Q: The target is the SCP domain-containing protein from Necator americanus, and the binder is a minibinder of 88 residues.
Target sequence: MLVLLILCHLSTTSLSEEYYDVHYCDIMGYLDSKIKKPLQKAIKARVNATLLSYDCFLEDAAGADFINSKQHLSWDSIRPPVLRDAEEQRYEEVAGGVPLFYADDTVILEFVERAAKEWEEYLKTLKLTHYYGCNYDNRMKDGTYKDILVCLFSK
Starting binder sequence: MSEEVKELLRKVLLELYGDDEDGEQKMERILRRVEEKNLSDIQILESIERYINLVIELMKANGENNERIEKLEEFLAEISVLQEEESE

This is the structural model for those sequences.
């Protein structure tokens, strides 16, 4: 009995790490490739000599933030360590009520370039191996529709 | 996709997005992705489970309503039942 409980506990820890790498980009909370691809390019163009890897768990976490009523997360109290240490970059602009993934590629590119330029000074500080993931929402905020882009960066 | 898993997915999406002004559009986007990727019931259940756990953790961290958290935990229990049935 006691030995079985210990073995189950160890297995649970291993499964938690596997969760982070594989499943979160497929269905729930995932960022449309029409936005993700040009965003990754815009971010990589502004990062100095660093190993920056895209992370599906951080993408899902950014997406889950839009379900939270506060819209700005306190990551310090989150149980998984990768989220606890995450740093948020957020870009918002006034929009119509139509999500950007219905827009022409040029409109999407200009949007992600504006966001990446806003974050440029932060992106230049990334000197170590980092992981990041992003998500996007179009929603009503403060009486107007906003296009909101959130990226989470973790060591 | 079985009718049981489809109904569960619909209930979860309603809880997550039902109060959003553009919630129907968000729910339809996710449903379309499930169909386009031709995912199995097990893959759908695993994706829902992982996302709900993440949402619960974020809600707890931000002091969200315990009633929403309890509803999401009820979905996790339902997922566990369906996962056991699928493994048979």
């Amino acid at each position: 009995m006691l030995v079985l409980l210990i073995l189950c506990h160890l297995s649970t820890t291993s499964l938690s790490e596997e969760y982070y790498d594989v499943h979160y980009c497929d269905i729930m909370g995932y960022l449309d490739s029409k936005i993700k691809k040009p965003l990754q390019k815009a971010i990589k163009a502004r990062v100095n000599a660093t190993l920056l890897s895209y992370d599906c768990f951080l993408e899902d976490a950014a997406g889950a933030d839009f379900i939270n009523s506060k819209q700005h997360l306190s990551w310090d109290s989150i149980r998984p360590p990768v989220l606890r240490d995450a740093e948020e970059q957020r870009y918002e602009e006034v929009a119509g009520g139509v999500p950007l993934f219905y827009a022409d590629d040029t409109v999407i590119l200009e949007f992600v370039e504006r966001a990446a330029k806003e974050w440029e000074e932060y992106l230049k500080t990334l000197k170590l191996t980092h992981y990041y993931g992003c998500n996007y929402d179009n929603r009503m905020k403060d009486g107007t529709y906003k296009d909101i882009l959130v990226c989470l960066f973790s060591k | 996709m079985s009718e049981e898993v489809k109904e569960l997915l619909r209930k979860v999406l309603l809880e997550l997005y039902g109060d959003d002004e553009d919630g129907e559009q968000k729910m339809e986007r996710i449903l379309r992705r499930v169909e386009e990727k031709n995912l199995s019931d097990i893959q759908i259940l695993e994706s829902i489970e992982r996302y709900i756990n993440l949402v619960i953790e974020l809600m707890k961290a931000n002091g969200e309503n315990n009633e929403r958290i309890e509803k999401l935990e009820e979905f996790l229990a339902e997922i566990s039942v369906l996962q056991e049935e699928e493994s048979e």
No binder discussed here has been made or tested; the structures and the binding effects alike are computed predictions. Call the best design so far the parent, which at first is the starting design. In the first trial, is it true, as my colleague thinks, that the Lys26His + Leu54Arg variant binds the target more poorly than the parent?

A: Yes, your colleague is right: predicted binding is far worse, and the parent stays as it was. In the parent, binder Lys26 on helix 2 forms a salt bridge with target Asp137, and binder Leu54 on helix 3 packs against target Phe57, Asp60, Ala61 and Ala64. The variant's complex can't be modelled with confidence, so its new contacts are unknown. A likely reason is that Arg54 brings charge to a largely nonpolar site, though His26 may contribute.

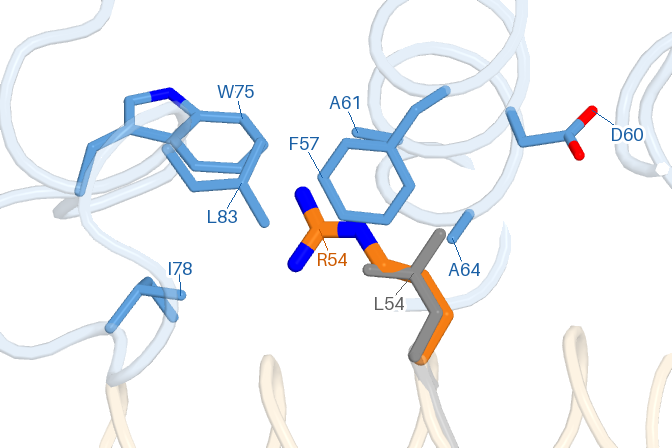
Binder Leu54Arg, with the old side chain in gray, the new one in orange and target residues, including Phe57, Asp60, Ala61 and Ala64, in blue, laid onto the earlier design's pose. In every panel, a dashed line is a polar contact in that particular model; the discussion ignores those that don't recur across predictions.

Q: Following Tyr51Ala + Leu54Met, both on helix 3, how does the binder compare with the parent in its predicted binding?

A: It is predicted to bind far worse, so neither substitution is kept. Binder Tyr51 packs against target Met28, Gly29, Asp60, Ala64 and Ile67, and its side chain hydrogen-bonds to the backbone of target Gly63 and Ala64. Binder Leu54 sits beside it on target Phe57, Asp60, Ala61 and Ala64. Again no reliable pose emerges for the variant. Alanine is much smaller than tyrosine and can't fill the same space, which probably matters, but the trial doesn't separate it from Met54.

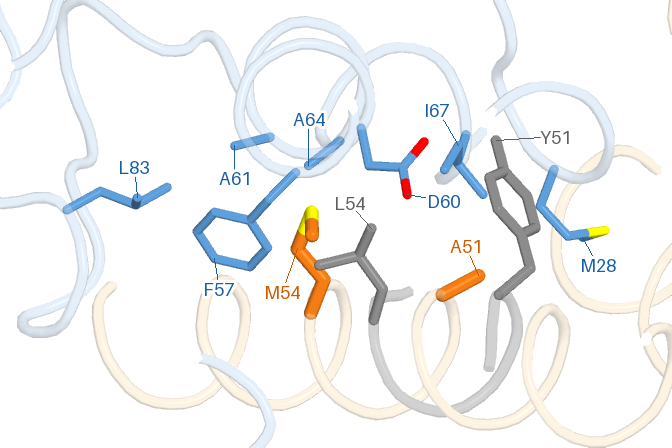
Binder Tyr51Ala and Leu54Met, near target Met28, Asp60, Ala64 and Ile67.

Q: Is Arg33Val + Arg50Trp + Leu54Gly tolerated without loss of predicted affinity?

A: No, much of the affinity is predicted to be lost, and the parent is unchanged. Binder Arg33 on helix 2 packs against target Tyr30, while binder Arg50 on helix 3 packs against target Tyr19 and Tyr24. Binder Leu54 holds the helix 3 contacts already described. The variant's placement is too uncertain to show what replaces them. Glycine has no side chain to pack with, so Gly54 plausibly leaves a gap, but three substitutions share this result.

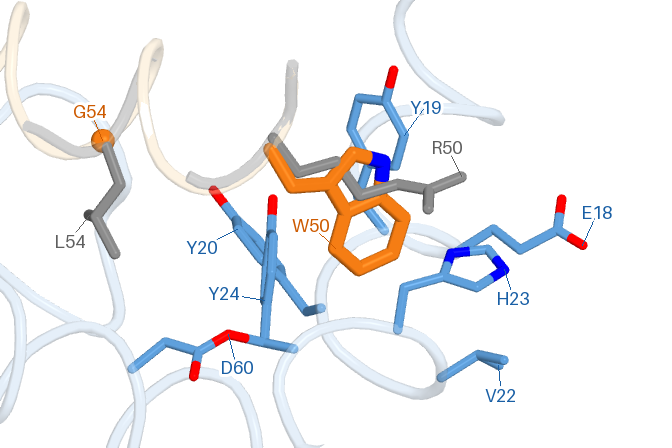
Binder Arg50Trp and Leu54Gly, near target Tyr19, Tyr24 and Asp60, laid onto the earlier design's pose.

Q: Does Gln25Phe + Glu57Ala damage the modelled interface between this binder and the target?

A: No, binding is predicted to hold at about the same level; the parent stays in place. On helix 2, binder residue 25 moves from packing on target Pro99 as glutamine to packing on target Tyr102 as phenylalanine. On helix 3, binder Glu57 packs against target Arg79 and forms a salt bridge with it, whereas Ala57 has no lasting contact. Binder Arg29 also gains a hydrogen bond to target Tyr30, and binder Val55 packs on target Ala64. Perhaps these gains offset the lost salt bridge.

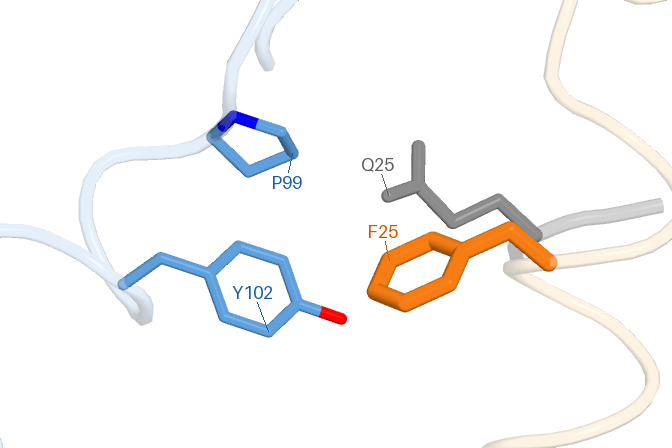
Binder Gln25Phe, near target Pro99 and Tyr102.

Q: After Ile44Lys + Glu57Lys, both on helix 3, is the binder predicted to attach to the target better than before?

A: No, it is predicted to attach far less well, and the parent is retained. Binder Ile44 has only a marginal contact with target Ile27, but binder Glu57 has its salt bridge with target Arg79. The variant gives no trustworthy pose. Lys57 would carry the same charge as target Arg79, so repulsion may be part of the problem; the share due to Lys44 is unknown.

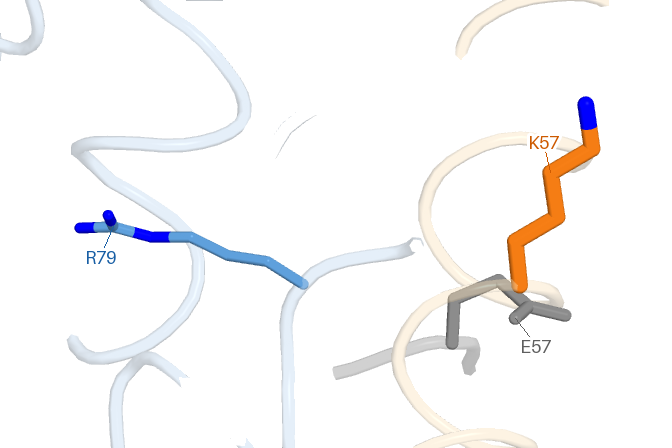
Binder Glu57Lys, near target Arg79.

Q: Is the predicted effect of Ile30Val + Glu57Met + Asn65Asp on affinity positive, negative or null?

A: Positive: the variant is predicted to bind better, and all three substitutions carry forward into a new parent. On helix 2, Val30 packs on target Ile27, which Ile30 only grazed. On helix 3, Met57 gives up the salt bridge with target Arg79 and packs instead on target Ile78 and Pro80. Binder residue 65, in a loop, has no steady contact before or after. Elsewhere, binder Arg29 gains a salt bridge with target Asp32, and binder Val55 and Leu58 pack on target Ala64 and Asp65, respectively. Nonpolar Met57 seems well matched to its new neighbours, but the gain belongs to the set.

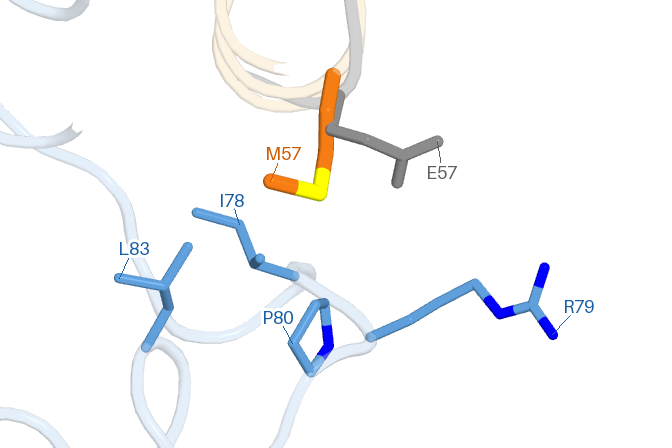
Binder Glu57Met, near target Ile78, Arg79, Pro80 and Leu83.

Q: Is it true, as my colleague thinks, that the Gln25Phe + Tyr51Phe variant binds the target more poorly than this new parent?

A: No, it is predicted to bind better, and both substitutions join the parent. In this parent, binder Gln25 packs on and hydrogen-bonds to target Tyr102; Phe25 keeps only the packing. Phe51 keeps the packing of Tyr51 on target Met28, Gly29, Asp60, Ala64 and Ile67, adds target Gly63, and loses the hydrogen bond to the backbone of target Ala64. The extra nonpolar character may suit these sites enough to outweigh the lost hydrogen bonds, though the two changes aren't separated.

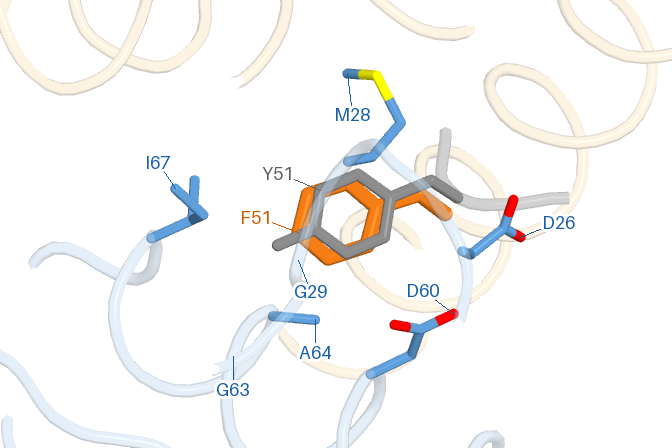
Binder Tyr51Phe, near target Met28, Gly29, Asp60, Gly63, Ala64 and Ile67.

Q: Following Glu21Asp + Arg33Leu + Leu58Val, how does the binder compare with the parent in its predicted binding?

A: It is predicted to bind worse, so the parent stands. In the loop after helix 1, binder Glu21 packs on and hydrogen-bonds to target Tyr145; the shorter Asp21 has no steady contact. On helix 2, Leu33 still packs on target Ile27 and Tyr30 but loses the hydrogen bonds Arg33 makes to the backbone of target Cys25 and Asp26. On helix 3, residue 58 shifts from target Ala64, Asp65 and Trp75 to target Asn68 and Pro80. Binder Leu9 and Ile48 gain packing on target Met28. The lost polar contacts probably outweigh that gain.

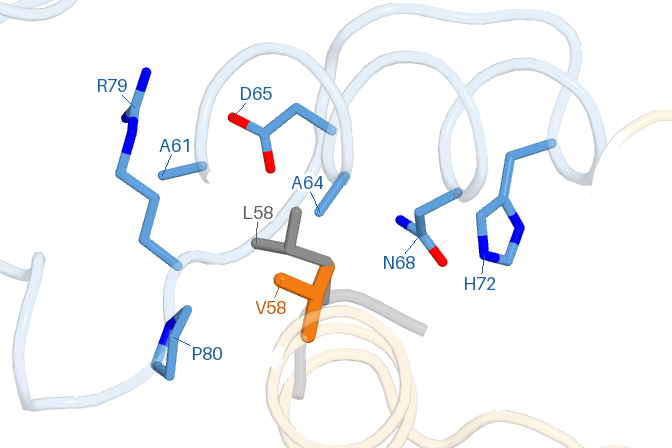
Binder Leu58Val, near target Ala64, Asp65, Asn68 and Pro80.

Q: Is Asp22Asn + Asn62Ser tolerated without loss of predicted affinity?

A: No, some affinity is predicted to be lost, and neither substitution is kept. In the loop before helix 2, binder Asp22 lies near the like charge of target Asp137; Asn22 removes that charge and hydrogen-bonds to the backbone of target Asn138. On helix 3, the backbone of binder Asn62 hydrogen-bonds to target Lys70, while Ser62 packs on target Leu73 instead. Away from these sites, binder Glu21 loses target Tyr145 and binder Arg50 loses a salt bridge with target Asp26, but binder Arg32 gains one with target Asp32. With gains and losses this mixed, the contacts don't settle the cause.

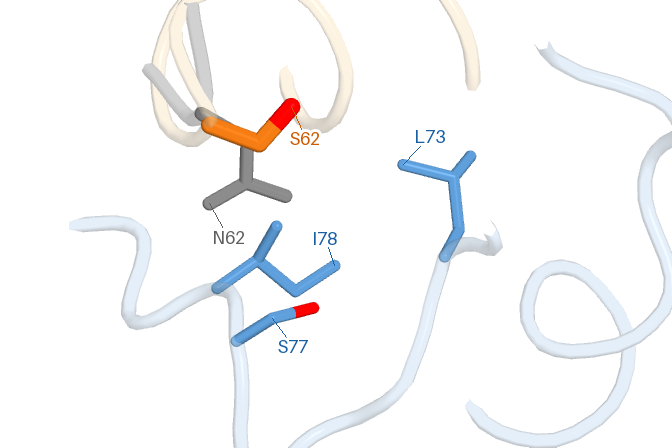
Binder Asn62Ser, near target Leu73, Ser77 and Ile78, with the old binder laid onto the new pose.

Q: Does Leu9His + Ile48Trp + Phe51Tyr damage the modelled interface?

A: Yes, binding is predicted to suffer badly, and the parent is unchanged. Binder Leu9 on helix 1 and Ile48 on helix 3 only graze target Met28, whereas binder Phe51 packs closely on target Met28, Gly29, Asp60, Gly63, Ala64 and Ile67. No dependable pose is found for the variant. Since the starting design had Tyr51 and still gave a pose, that residue alone is an unlikely explanation. Polar His9 or bulky Trp48 may be harder to fit, but the trial can't say which.

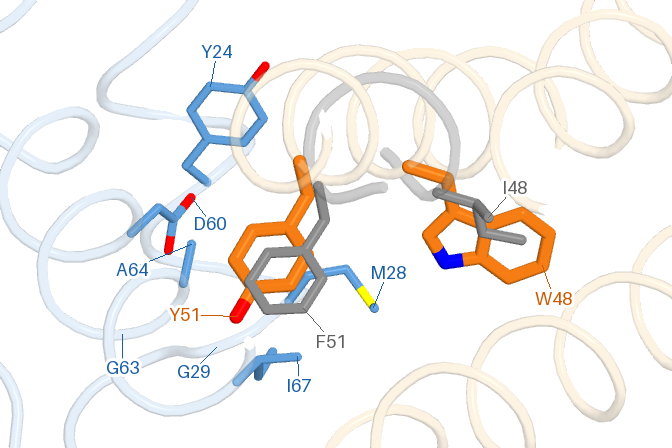
Binder Ile48Trp and Phe51Tyr, near target Met28, Asp60, Ala64 and Ile67.

Q: After Val55Glu + Met57Asn, both on helix 3, is the binder predicted to attach to the target better than before?

A: No, it is predicted to attach far less well, so the parent keeps Val55 and Met57. Binder Val55 packs on target Ala64 and Ile67, and binder Met57 on target Pro80, all nonpolar partners. The variant's pose is too uncertain to reveal new contacts. Putting a charged and a polar side chain here probably costs nonpolar packing, with the blame undivided between them.

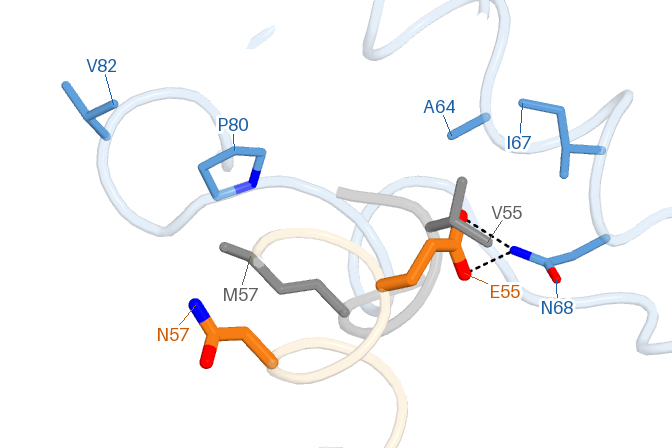
Binder Val55Glu and Met57Asn, near target Ala64, Ile67 and Pro80.

Q: Is the predicted effect of Asp22Gly + Val30Tyr + Arg33Lys on affinity positive, negative or null?

A: Strongly negative, and the parent stays as it was. Gly22 has no steady contact, though Asp22 offered only an unfavorable closeness to target Asp137. On helix 2, Tyr30 keeps target Ile27 and adds target Met28. Lys33 still packs on target Tyr30 but loses Ile27 and the hydrogen bonds to the backbone of target Cys25 and Asp26. Binder Glu21, Arg29 and Phe51 each lose a contact too. Losing Arg33's hydrogen bonds likely hurts, yet the contacts don't fully explain so large a drop.

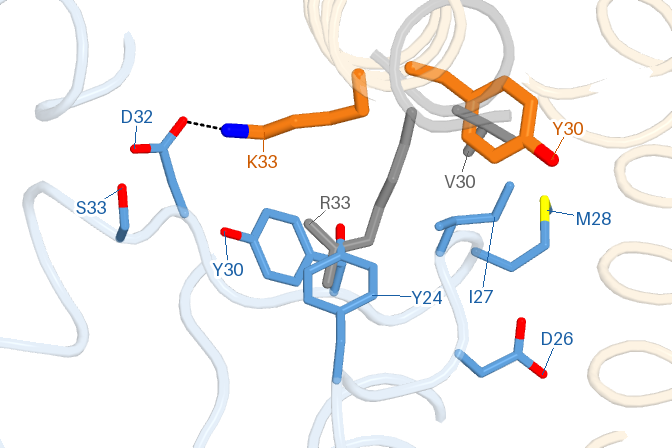
Binder Val30Tyr and Arg33Lys, near target Asp26, Ile27, Met28 and Tyr30.

Q: Is it true, as my colleague thinks, that the Lys37Arg + Gly63Lys variant binds the target more poorly than the parent?

A: Yes, your colleague is right, as far as the prediction goes: binding is worse, and the parent remains. The local picture looks favorable, since Arg37 on helix 2 keeps binder Lys37's packing on target Tyr24, adds target Ile27 and hydrogen-bonds to the backbone of target Cys25. Binder residue 63, in a loop, touches nothing steadily in either form. Binder Glu21 loses target Tyr145 and binder Leu58 loses target Asp65, but these contacts don't clearly account for the result.

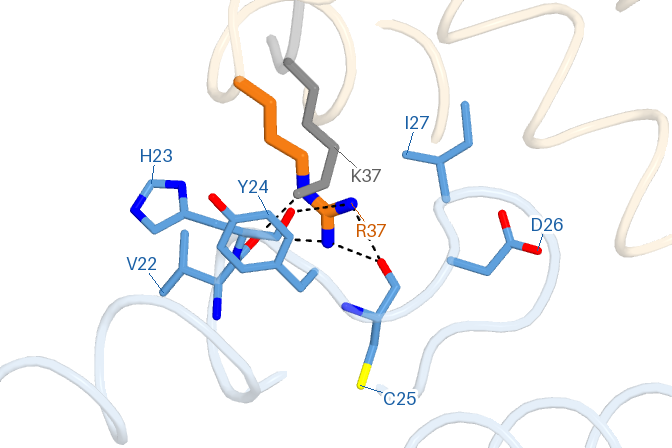
Binder Lys37Arg, near target Tyr24, Cys25 and Ile27.

Q: Following Val34Thr + Glu64Ile, how does the binder compare with the parent in its predicted binding?

A: It is predicted to bind far worse, and neither substitution is adopted. On helix 2, Thr34 still packs on target Ile27, as Val34 does. In the loop after helix 3, binder Glu64 packs on target Asn68 and Ser69 and hydrogen-bonds to both the side chain and the backbone of Ser69; Ile64 has only a faint contact with target Leu73. Isoleucine's side chain can't form hydrogen bonds, which may explain part of the loss.

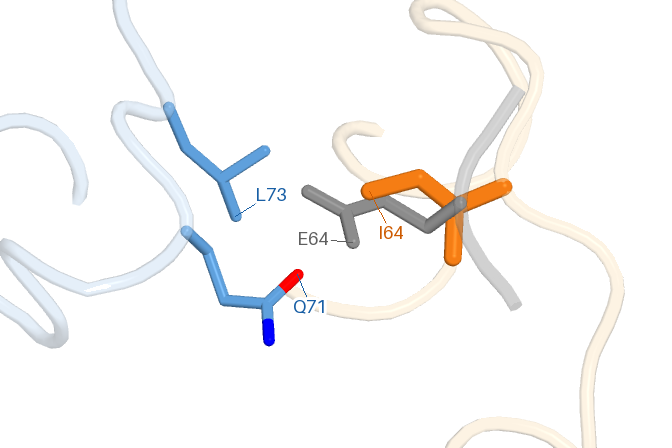
Binder Glu64Ile, near target Leu73, with the old binder laid onto the new pose.

Q: Is Phe25Met + Leu58Tyr tolerated without loss of predicted affinity?

A: Yes, and affinity is even predicted to improve; both substitutions enter the parent. On helix 2, Met25 keeps Phe25's packing on target Tyr102 and adds target Pro99. On helix 3, Leu58 packs on target Ala64, Asp65 and Trp75, while Tyr58 leaves Trp75 and reaches target Ala61, Asn68, Arg79, Pro80 and Leu83 as well as Ala64 and Asp65. Binder Arg29 loses packing on target Tyr30, and binder Arg68 loses a hydrogen bond to the backbone of target Ile67. The larger Tyr58 plausibly helps by covering more surface, but Met25 shares the credit.

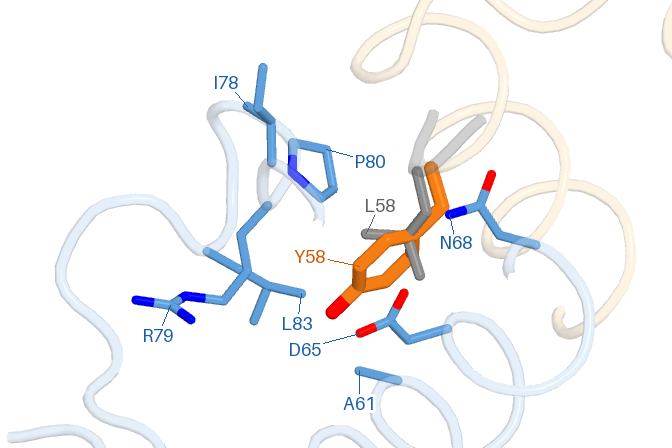
Binder Leu58Tyr, near target Ala61, Asp65, Asn68, Arg79, Pro80 and Leu83.

Q: Does Asp22Gly + Tyr58Phe damage the modelled interface?

A: Yes, binding is predicted to be worse, so the parent retains Asp22 and Tyr58. In this parent, binder Asp22 hydrogen-bonds to target Asn138 and Tyr145, and Gly22 has no side chain to replace it. Phe58 keeps most of Tyr58's packing but loses target Arg79. Binder Glu21 gains a hydrogen bond to target Tyr145, while binder Ala61 loses target Pro80. The missing Asp22 contacts are a plausible cause, though Phe58 may contribute.

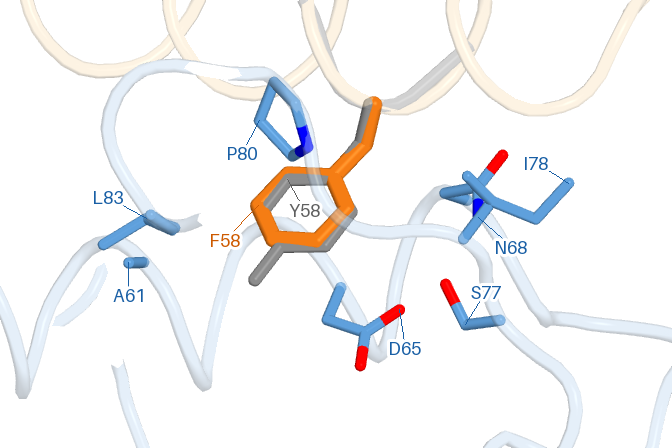
Binder Tyr58Phe, near target Ala61, Asp65, Asn68, Pro80 and Leu83.

Q: After Asp22Ile + Arg50Leu, is the binder predicted to attach to the target better than before?

A: No, it is predicted to attach less well, and the parent is kept. Ile22 packs on target Gly97 and Tyr145 but gives up the hydrogen bonds Asp22 makes to target Asn138 and Tyr145. On helix 3, binder Arg50 packs on target Tyr24 and forms a salt bridge with target Asp26; Leu50 merely grazes target Asp60. An uncharged leucine can't replace that salt bridge, a likely part of the loss.

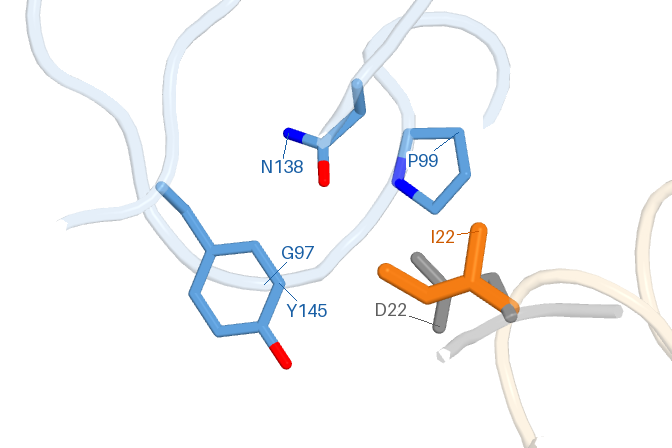
Binder Asp22Ile, near target Gly97, Asn138 and Tyr145.

Q: Which design is the overall best, and what does this target want from a binder?

A: The best is the parent from the Phe25Met + Leu58Tyr trial, predicted to bind far better than the starting design. It carries Gln25Met, Ile30Val, Tyr51Phe, Glu57Met, Leu58Tyr and Asn65Asp.
Final binder sequence: MSEEVKELLRKVLLELYGDDEDGEMKMERVLRRVEEKNLSDIQILESIERFINLVIMYMKANGEDNERIEKLEEFLAEISVLQEEESE

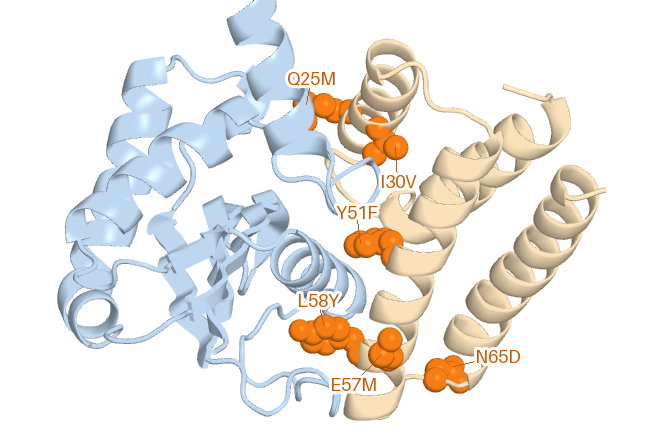
The whole final complex, with the target in pale blue, the binder in pale orange and the side chains that differ from the start as orange spheres.

The predictions favor a helix 3 with a mostly nonpolar face. Position 51 suits a large aromatic residue, and position 54 suits leucine: arginine, methionine and glycine there all appear in variants that fare far worse, always with other changes. Valine fits position 55. Methionine serves well at 57, where alanine is tolerated in one pairing, but lysine and asparagine appear only in heavy losses. Tyrosine at 58 offers the broadest packing.

Around that face, the predictions favor polar and charged side chains that meet specific partners: Arg33 at the backbone of target Asp26, Arg50 at target Asp26, Lys26 at target Asp137, and Asp22 at target Asn138 and Tyr145. Every replacement tried at these four positions comes in a losing combination. On helix 2, methionine at 25 and a small nonpolar residue at 30 look suitable.

What to avoid, then, is charge or lost bulk in the helix 3 face, and swapping the surrounding arginines for side chains that can't keep their polar contacts. Because every trial combines substitutions, these remain leanings about single positions, not proofs.